# Mutating a nanobody against a thermonuclease family protein

The surface this nanobody covers is a helical stretch rich in aromatic side chains, together with the loops beside it, on a thermonuclease family protein from Pseudomonadota. All structures and outcomes here are computed, not measured.

Target sequence: MVSVHDGDTLTVLVERRQVKVRLADIDAPELGQPFGRNSRQSLSDLCFGKPAALEVRGKDRYKRTIAQVTCAGTDANAEQVRRGYAWTFTRYAPADSPLFAIQYEARAARRGLWAGTSPVPPWDWRRNGRNRVAQVKPREE

Starting nanobody: QLQLVESGGGLVQAGGSMRLSCAASRNITSYVVGWHRQAPGKQRELVAKIFSGFINYADSVKGRFTISRDNTKNTVYLQMNSLKVEDTAVYYCAAVNVYTAGLYWGQGTQVTVSS

A model of the two together, with the target as the first chain:
Amino acid sequence: MVSVHDGDTLTVLVERRQVKVRLADIDAPELGQPFGRNSRQSLSDLCFGKPAALEVRGKDRYKRTIAQVTCAGTDANAEQVRRGYAWTFTRYAPADSPLFAIQYEARAARRGLWAGTSPVPPWDWRRNGRNRVAQVKPREE
Amino acid sequence: QLQLVESGGGLVQAGGSMRLSCAASRNITSYVVGWHRQAPGKQRELVAKIFSGFINYADSVKGRFTISRDNTKNTVYLQMNSLKVEDTAVYYCAAVNVYTAGLYWGQGTQVTVSS
């Protein structure tokens, strides 16, 4: 069984143990962000109730397993980007990652989140939300 | 703002060759750059794209077309060999910034392949 939390996070069963997995090198819209629920639905369509294979890259500071994830033979990390339901995460993706070329295709074809106007990267969405709370803007009414 | 200018299009006989150029107004190292084409009555389609060491081609052009990149000249090329009448289209250069996902298009260059 696979539980899907958002567009880049899921839980898999490994030898009867639940393992929380963060898809490596991608960043999906936050659930409260435009396309966040669509991104989660896309990962669910790829992976829910299907066998998952992990290529483990490590663990993050939150104890999630960082991995390349294959669901029923489909590369879920790449497919989330290809469908326009995740960004290639520039902070962590290698400079030569094939995900940048896959993102190009999704962006140019206006797939998923790219069909909207002025998409905001999730890392900026998280920062801007924090900044709105933490800053008093000059000349605001 | 990145500006892209295509050149090199024109009329060519079937079986012939042609090279398209996409000149960028600034350094393109941080961009994925690609060629697209739109034939009359058809949707625009990806032809080829290049980033770092990764190159991809549409199946219809594989083995006949070669994309290449000269970062010192801020230019991407499309070498088109063994041209067919069905390659007739307006060819567009496009670039996407890998950090911002900003998308930029050129204005296009006509390629006409006569039988």
């Amino acid at each position: 069984m696979v539980s899907v939390h958002d567009g880049d996070t899921l839980t898999v069963l490994v030898e009867r143990r639940q393992v929380k997995v963060r898809l490596a090198d991608i960043d999906a819209p936050e659930l409260g962000q435009p396309f966040g629920r669509n991104s989660r639905q896309s990962l669910s369509d790829l992976c829910f109730g299907k066998p998952a294979a992990l290529e483990v890259r490590g663990k993050d500071r939150y104890k999630r397993t960082i991995a390349q994830v294959t669901c029923a033979g489909t590369d879920a990390n790449a497919e989330q980007v290809r469908r326009g339901y995740a960004w290639t995460f520039t902070r962590y993706a290698p400079a030569d990652s094939p995900l940048f070329a896959i993102q190009y295709e999704a962006r140019a074809a206006r797939r998923g989140l790219w069909a909207g106007t002025s998409p905001v990267p999730p890392w900026d969405w998280r920062r801007n939300g924090r900044n709105r709370v933490a800053q008093v803007k000059p000349r605001e009414e | 703002q990145l500006q892209l200018v295509e050149s090199g299009g024109g009329l060519v006989q079937a079986g012939g060759s042609m090279r398209l150029s996409c000149a960028a107004s600034r350094n393109i190292t941080s961009y994925v750059v690609g060629w697209h084409r739109q034939a009359p009555g058809k949707q625009r389609e990806l032809v080829a794209k290049i980033f770092s060491g990764f190159i991809n081609y549409a199946d219809s052009v594989k083995g006949r077309f070669t994309i290449s990149r000269d970062n010192t000249k801020n230019t991407v090329y499309l070498q088109m060999n063994s041209l067919k009448v069905e390659d007739t289209a307006v060819y567009y250069c496009a670039a996407v910034n890998v950090y911002t996902a900003g998308l930029y298009w050129g204005q296009g260059t006509q390629v006409t392949v006569s039988s």

Numbering is sequential along each chain, not an antibody scheme. At the outset, target Y104 lies among binder V32, H36, K49 and V96, hydrogen bonding to binder H36 and the G34 backbone. Target F100 meets binder V32, F51 and V98. CDR2 also reaches target D96 and P98, while CDR3 extends to target W87, T90, R107 and W114. Mutations always refer to the binder, and each variant is built on and compared with the incumbent, the best design so far.

1. F54->Y adds a hydroxyl to a CDR2 ring resting on target D96 and P98, and G102->P replaces a CDR3 glycine with no steady target contact. Carrying both, the binder is predicted to attach far less firmly. No reliable pose emerges. Proline may restrict a backbone that needs glycine's freedom, but the two mutations cannot be separated.

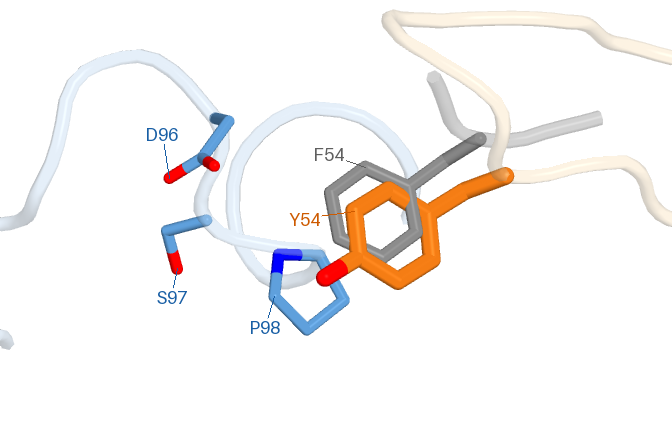
F54->Y beside target D96, S97 and P98, with the old side chain gray, the new one orange and target residues blue. Throughout, dashed lines are the polar contacts of just the one model drawn; a bond that most other predictions lack is treated as absent in the text.

2. N56->M changes a CDR2 residue that grazes target A101, and V98->W enlarges a CDR3 side chain lying against target F100. The model suggests that the pair greatly hinders recognition. It cannot place the binder with confidence. An indole may be too bulky beside target F100, although the methionine could also contribute.

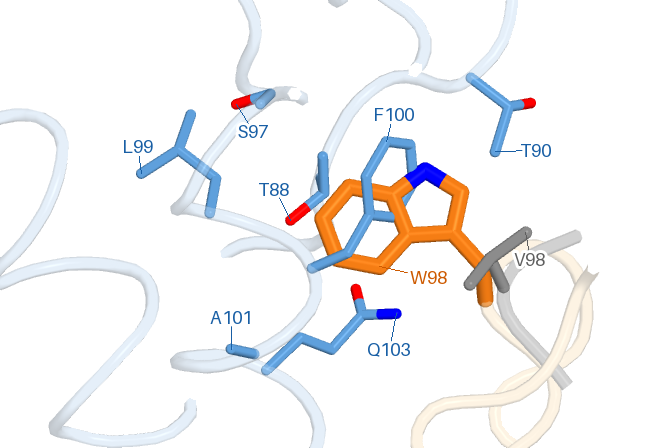
V98->W overlaid on the incumbent's pose, near target T90, F100 and Q103.

3. V33->I lengthens a CDR1 residue that brushes target Y104, and L103->D puts a carboxylate where a CDR3 leucine leans on target R107. Following these mutations, predicted binding is sharply reduced. The pose is uncertain, so there is no evidence of a salt bridge. One inference is that the arginine serves as a packing surface, which a short, charged aspartate covers poorly.

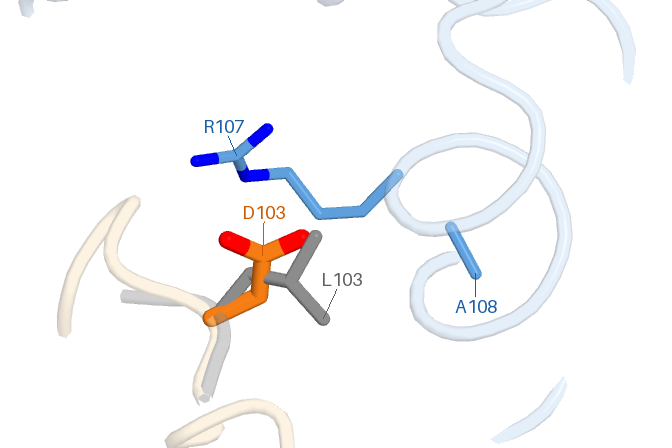
L103->D overlaid on the incumbent's pose, beside target R107 and A108.

4. V98->Y replaces the valine against target F100, and T100->D alters a CDR3 residue that only skims target W87. With both, the binder is expected to hold much more weakly. The complex has no dependable geometry. Aromatic bulk at binder position 98 is again a suspect, as is the cost of partly burying a new charge.

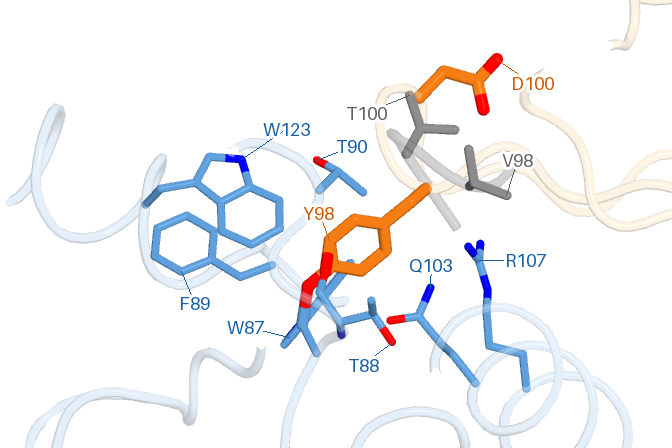
V98->Y and T100->D near target W87, T90, Q103, R107 and W123.

5. V98->I, made alone, adds one carbon to that same valine against target F100. The model suggests that this enhances recognition, and the variant becomes the incumbent. Binder I98 still sits on target F100. It probably fills the space by the ring more fully while keeping valine's branching close to the backbone.

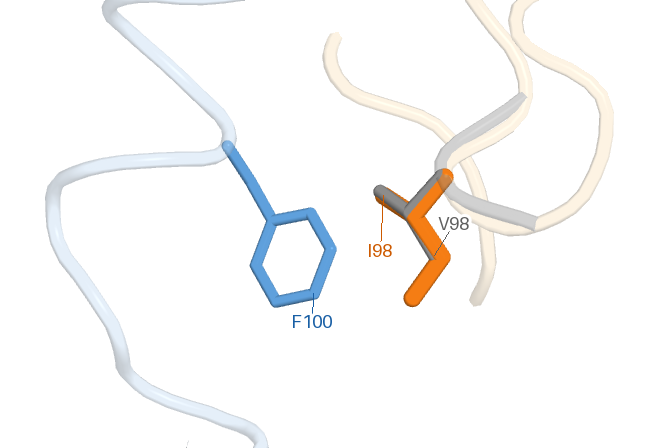
V98->I beside target F100.

6. F54->K replaces the CDR2 ring that now rests on target D96, and Y99->S removes a CDR3 ring lying on target T90. Predicted binding is enhanced, and both mutations are carried forward. Binder K54 stays against target D96, while binder S99 only brushes target T90 and W123. Lysine plausibly suits an acidic neighbour, though no salt bridge appears and either mutation could supply the gain.

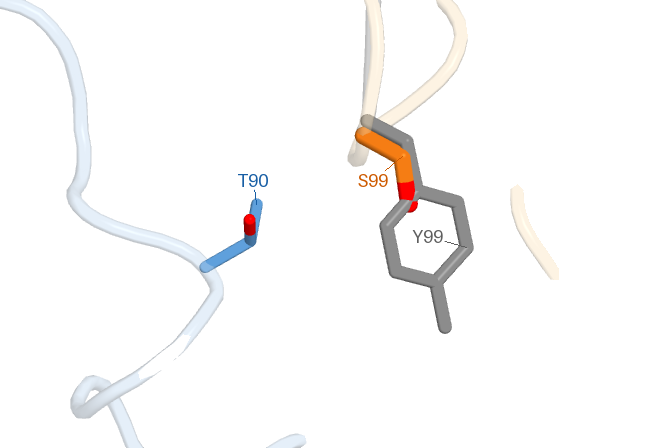
Y99->S beside target T90.

7. F51->V shrinks the CDR2 ring contacting target F100, and S99->L enlarges the serine that skims target T90 and W123. Carrying these, the binder is predicted to attach far less firmly. Binder V51 loses target F100 and merely grazes target A101. Binder L99 settles on target T90, and binder S52 gains a hydrogen bond to the backbone of target A95. These additions apparently fail to repay the lost aromatic packing.

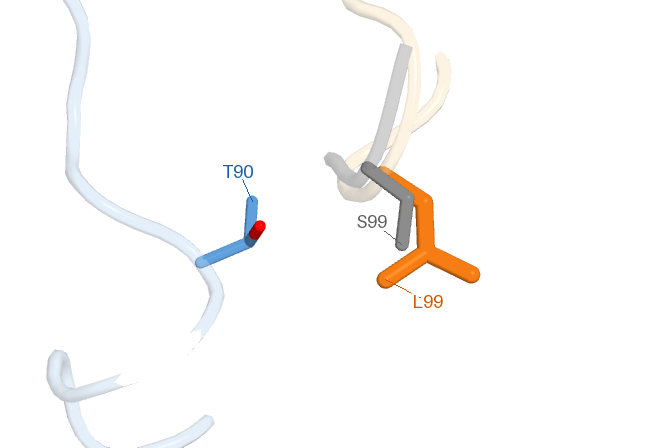
S99->L beside target T90.

8. K54->F restores the original ring next to target D96. A101->S adds a hydroxyl to a CDR3 alanine that nestles against target W87 and W114 and hydrogen bonds through its backbone to target R107. The model suggests that recognition is strongly hindered. Binder S101 keeps target W114 and R107 and gains a hydrogen bond to target Q103, but loses target W87. Binder F54 covers target D96 and P98, and binder F51 also reaches that aspartate. A polar group by the tryptophans may be costly, and so may losing the lysine.

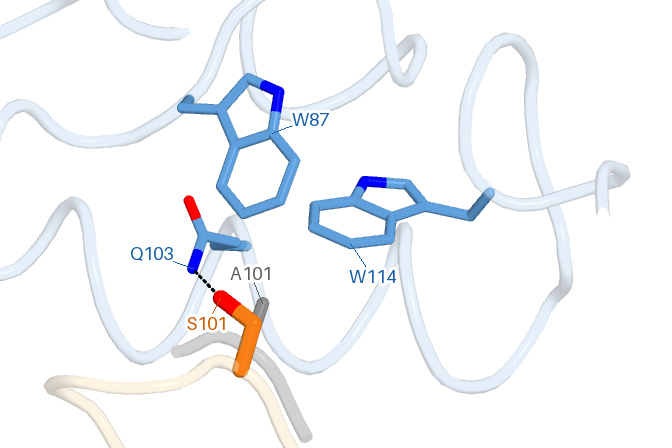
A101->S among target W87, Q103 and W114.

9. Y31->N changes a CDR1 residue with no persistent target contact, and S52->H changes a CDR2 residue at the fringe of target A95 and D96. Computed binding is essentially unaltered, so the incumbent stays. Binder N31 remains free of the target, and binder H52 just reaches target A95. Both positions seem peripheral enough to tolerate these changes.

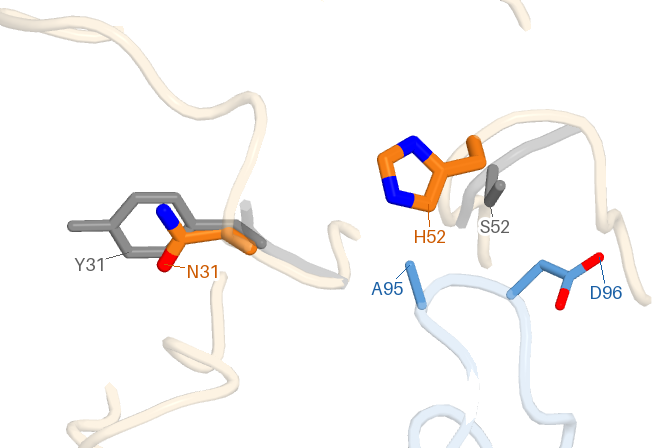
S52->H and Y31->N, shown with target A95 and D96.

10. G34->L adds a side chain to the CDR1 glycine whose backbone hydrogen bonds to target Y104, and L103->H replaces the leucine on target R107. With both, the binder is expected to attach much less firmly. No convincing complex forms in the model. Leucine could crowd the tyrosine, and histidine may be a poorer packing partner for the arginine.

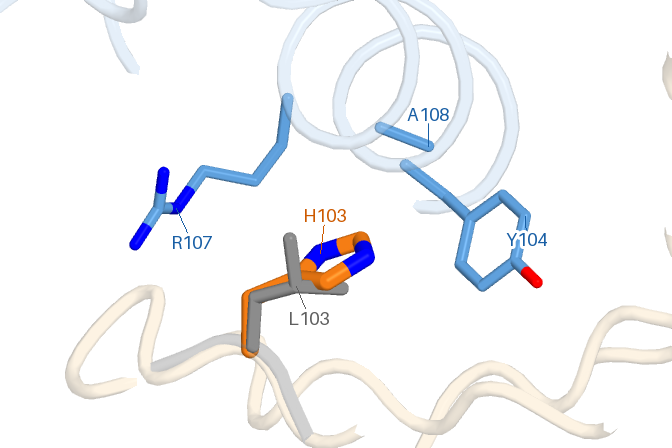
L103->H overlaid on the incumbent's pose, near target Y104, R107 and A108.

11. V33->Y puts a large ring at a CDR1 position in glancing contact with target Y104. The model suggests that recognition is about the same, and the mutation is not kept. Binder Y33 still only grazes the tyrosine, while binder K49 gains a hydrogen bond to the backbone of target A101. The new side chain probably points mostly away from the interface.

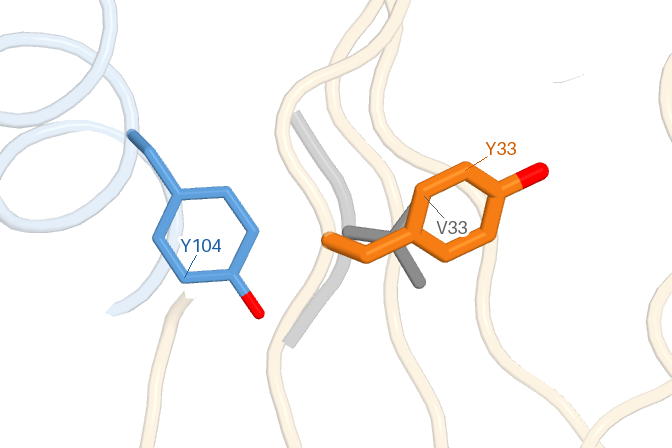
V33->Y near target Y104.

12. A94->M lengthens an alanine at the base of CDR3 that lightly touches target Y104. A101->M lengthens the alanine contacting target W87, W114 and R107. Following these mutations, predicted binding is greatly reduced. The binder's placement becomes unreliable. Either site may lack room for a methionine.

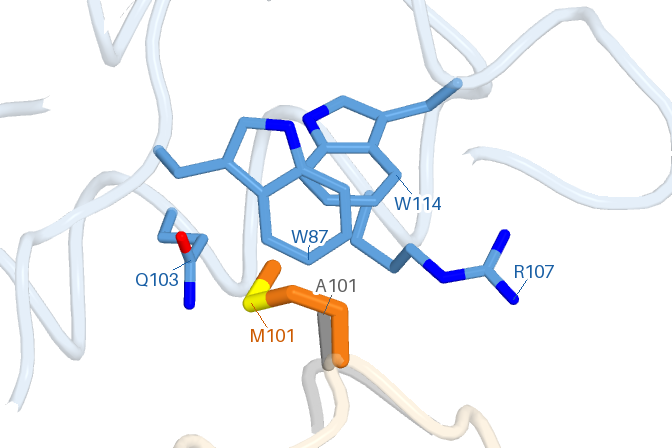
A101->M overlaid on the incumbent's pose, among target W87, Q103, R107 and W114.

13. A94->Y replaces the alanine at the edge of target Y104, and V96->F replaces a CDR3 valine lying against target Y104 and R107. Carrying both rings, the binder is predicted to hold far more weakly. The model finds no trustworthy pose. The added bulk probably takes up space that the target's tyrosine needs.

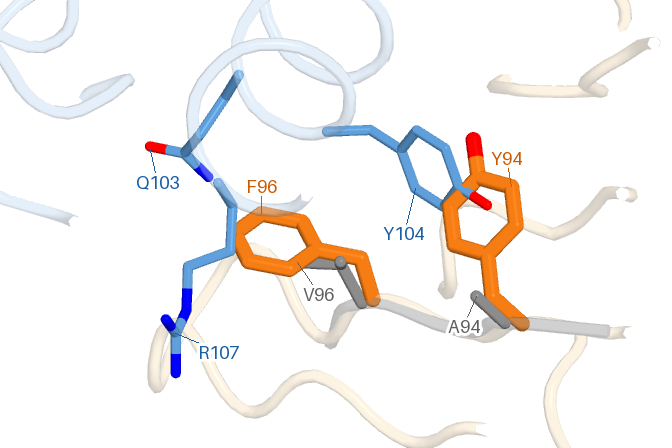
V96->F and A94->Y overlaid on the incumbent's pose, near target Q103, Y104 and R107.

14. A94->T makes a smaller addition next to target Y104, and I98->L moves the branch point of the side chain on target F100. The model suggests that this severely hinders recognition. The resulting contacts cannot be read with confidence. Even threonine may crowd the tyrosine, or leucine may have an unsuitable shape for target F100.

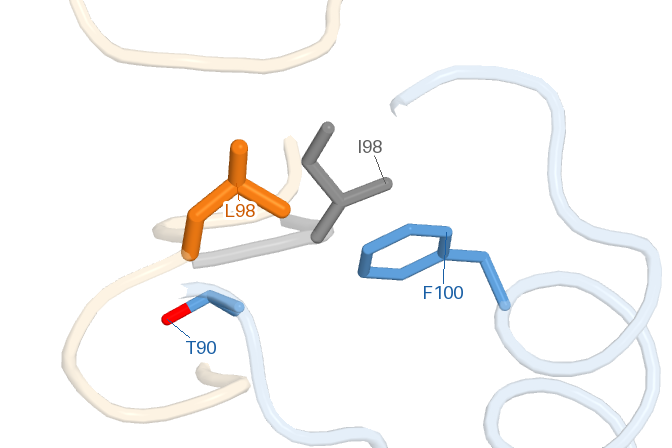
I98->L beside target T90 and F100.

15. A94->W, on its own, replaces the alanine that brushes target Y104. Computed binding is sharply reduced. Again there is no well-defined pose, and this time a single mutation is responsible. Every enlargement tried here accompanies a large loss, which suggests that a light contact can still be a tight spot.

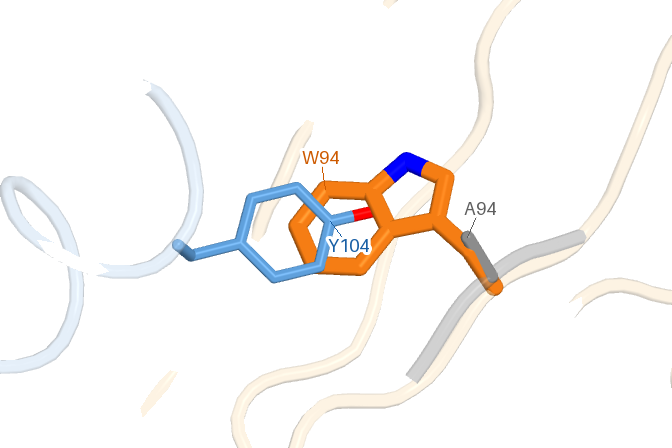
A94->W overlaid on the incumbent's pose, beside target Y104.

16. A101->V adds two methyl groups to the alanine that lies against target W87 and W114 and bonds to target R107. With it, the binder is expected to attach far less firmly. Binder V101 meets target W87 and P121 but loses target W114 and the backbone hydrogen bond, while binder F51 picks up target A95. The branched side chain probably pushes the loop out of position.

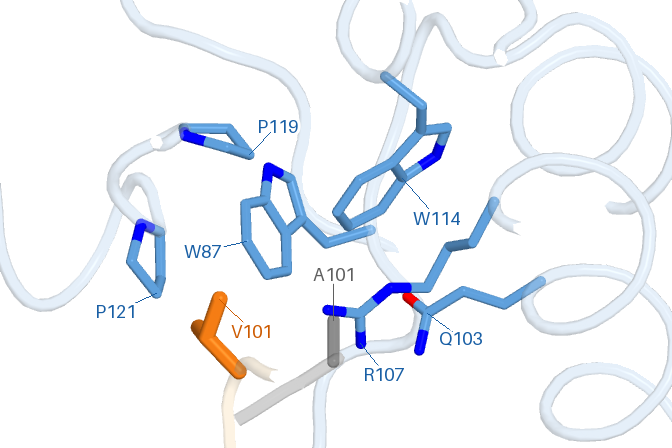
A101->V among target W87, R107, W114 and P121.

17. F51->W enlarges the CDR2 ring on target F100, and A101->G removes the methyl group against target W87 and W114. The model suggests that the pair enhances recognition, and it becomes the incumbent. Binder W51 trades target F100 for target D96, S97, P98 and A101, and hydrogen bonds to the S97 backbone. Binder G101 gives up the tryptophan packing but keeps its bond to target R107. Binder S52 now rests on target A95, and binder I98 on target T90. The indole's broad face and NH donor offer a plausible explanation, but glycine may also help the loop settle.

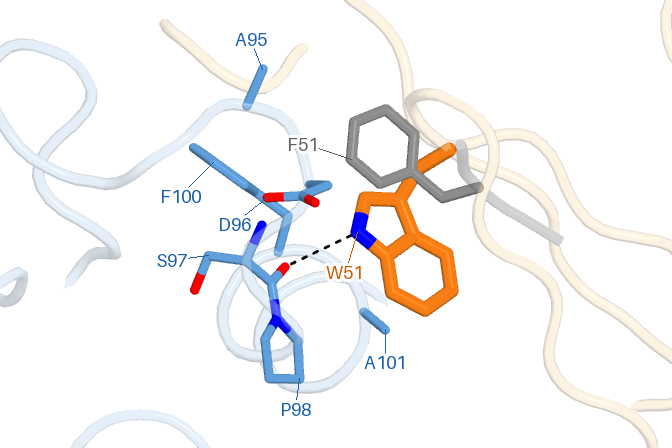
F51->W beside target D96, S97, P98, F100 and A101.

The best design overall is variant 17, which carries F51->W, F54->K, V98->I, Y99->S and A101->G. It is predicted to bind far better than the starting nanobody, and its interface is modelled with confidence. In it, target E105 also lies against binder framework residue L46 and forms a salt bridge with binder K49.

Final nanobody: QLQLVESGGGLVQAGGSMRLSCAASRNITSYVVGWHRQAPGKQRELVAKIWSGKINYADSVKGRFTISRDNTKNTVYLQMNSLKVEDTAVYYCAAVNISTGGLYWGQGTQVTVSS

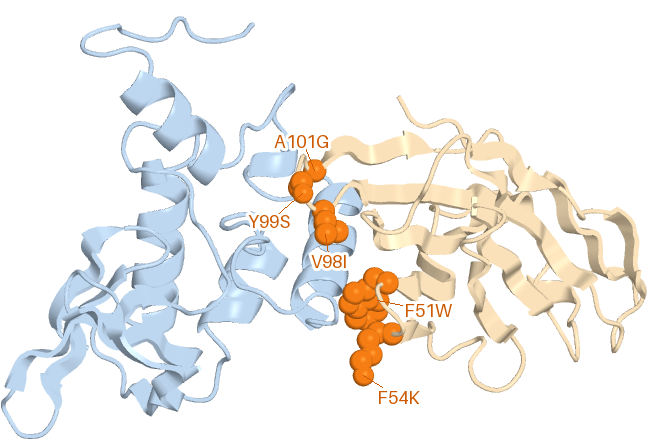
The whole final complex, with the target pale blue, the binder pale orange and side chains that differ from the start as orange spheres.

The predictions favor a binder that fits closely around target Y104 and F100 without crowding them. Binder V32, G34, H36, K49 and V96 carry the contacts to the tyrosine, with a small A94 alongside. Against target F100, the favored residue at binder position 98 is isoleucine. Aromatics and leucine there appear only in much poorer variants, though always with a second mutation.

At target R107, the predictions favor nonpolar packing from binder V96 and L103, plus a backbone hydrogen bond from glycine or alanine at binder position 101. Along target A95 to P98, they favor tryptophan at binder position 51 and lysine at 54, each of which arrives with a partner mutation that may share the credit. Binder position 99 can do without its ring, and positions 31, 33 and 52 accept some change without benefit.

The clearest things to avoid are tryptophan at binder position 94 and valine at 101, each of which alone greatly weakens predicted binding. Paired mutations also caution against enlarging binder G34 or V96, shrinking the ring at 51, placing proline at 102 or making 103 polar.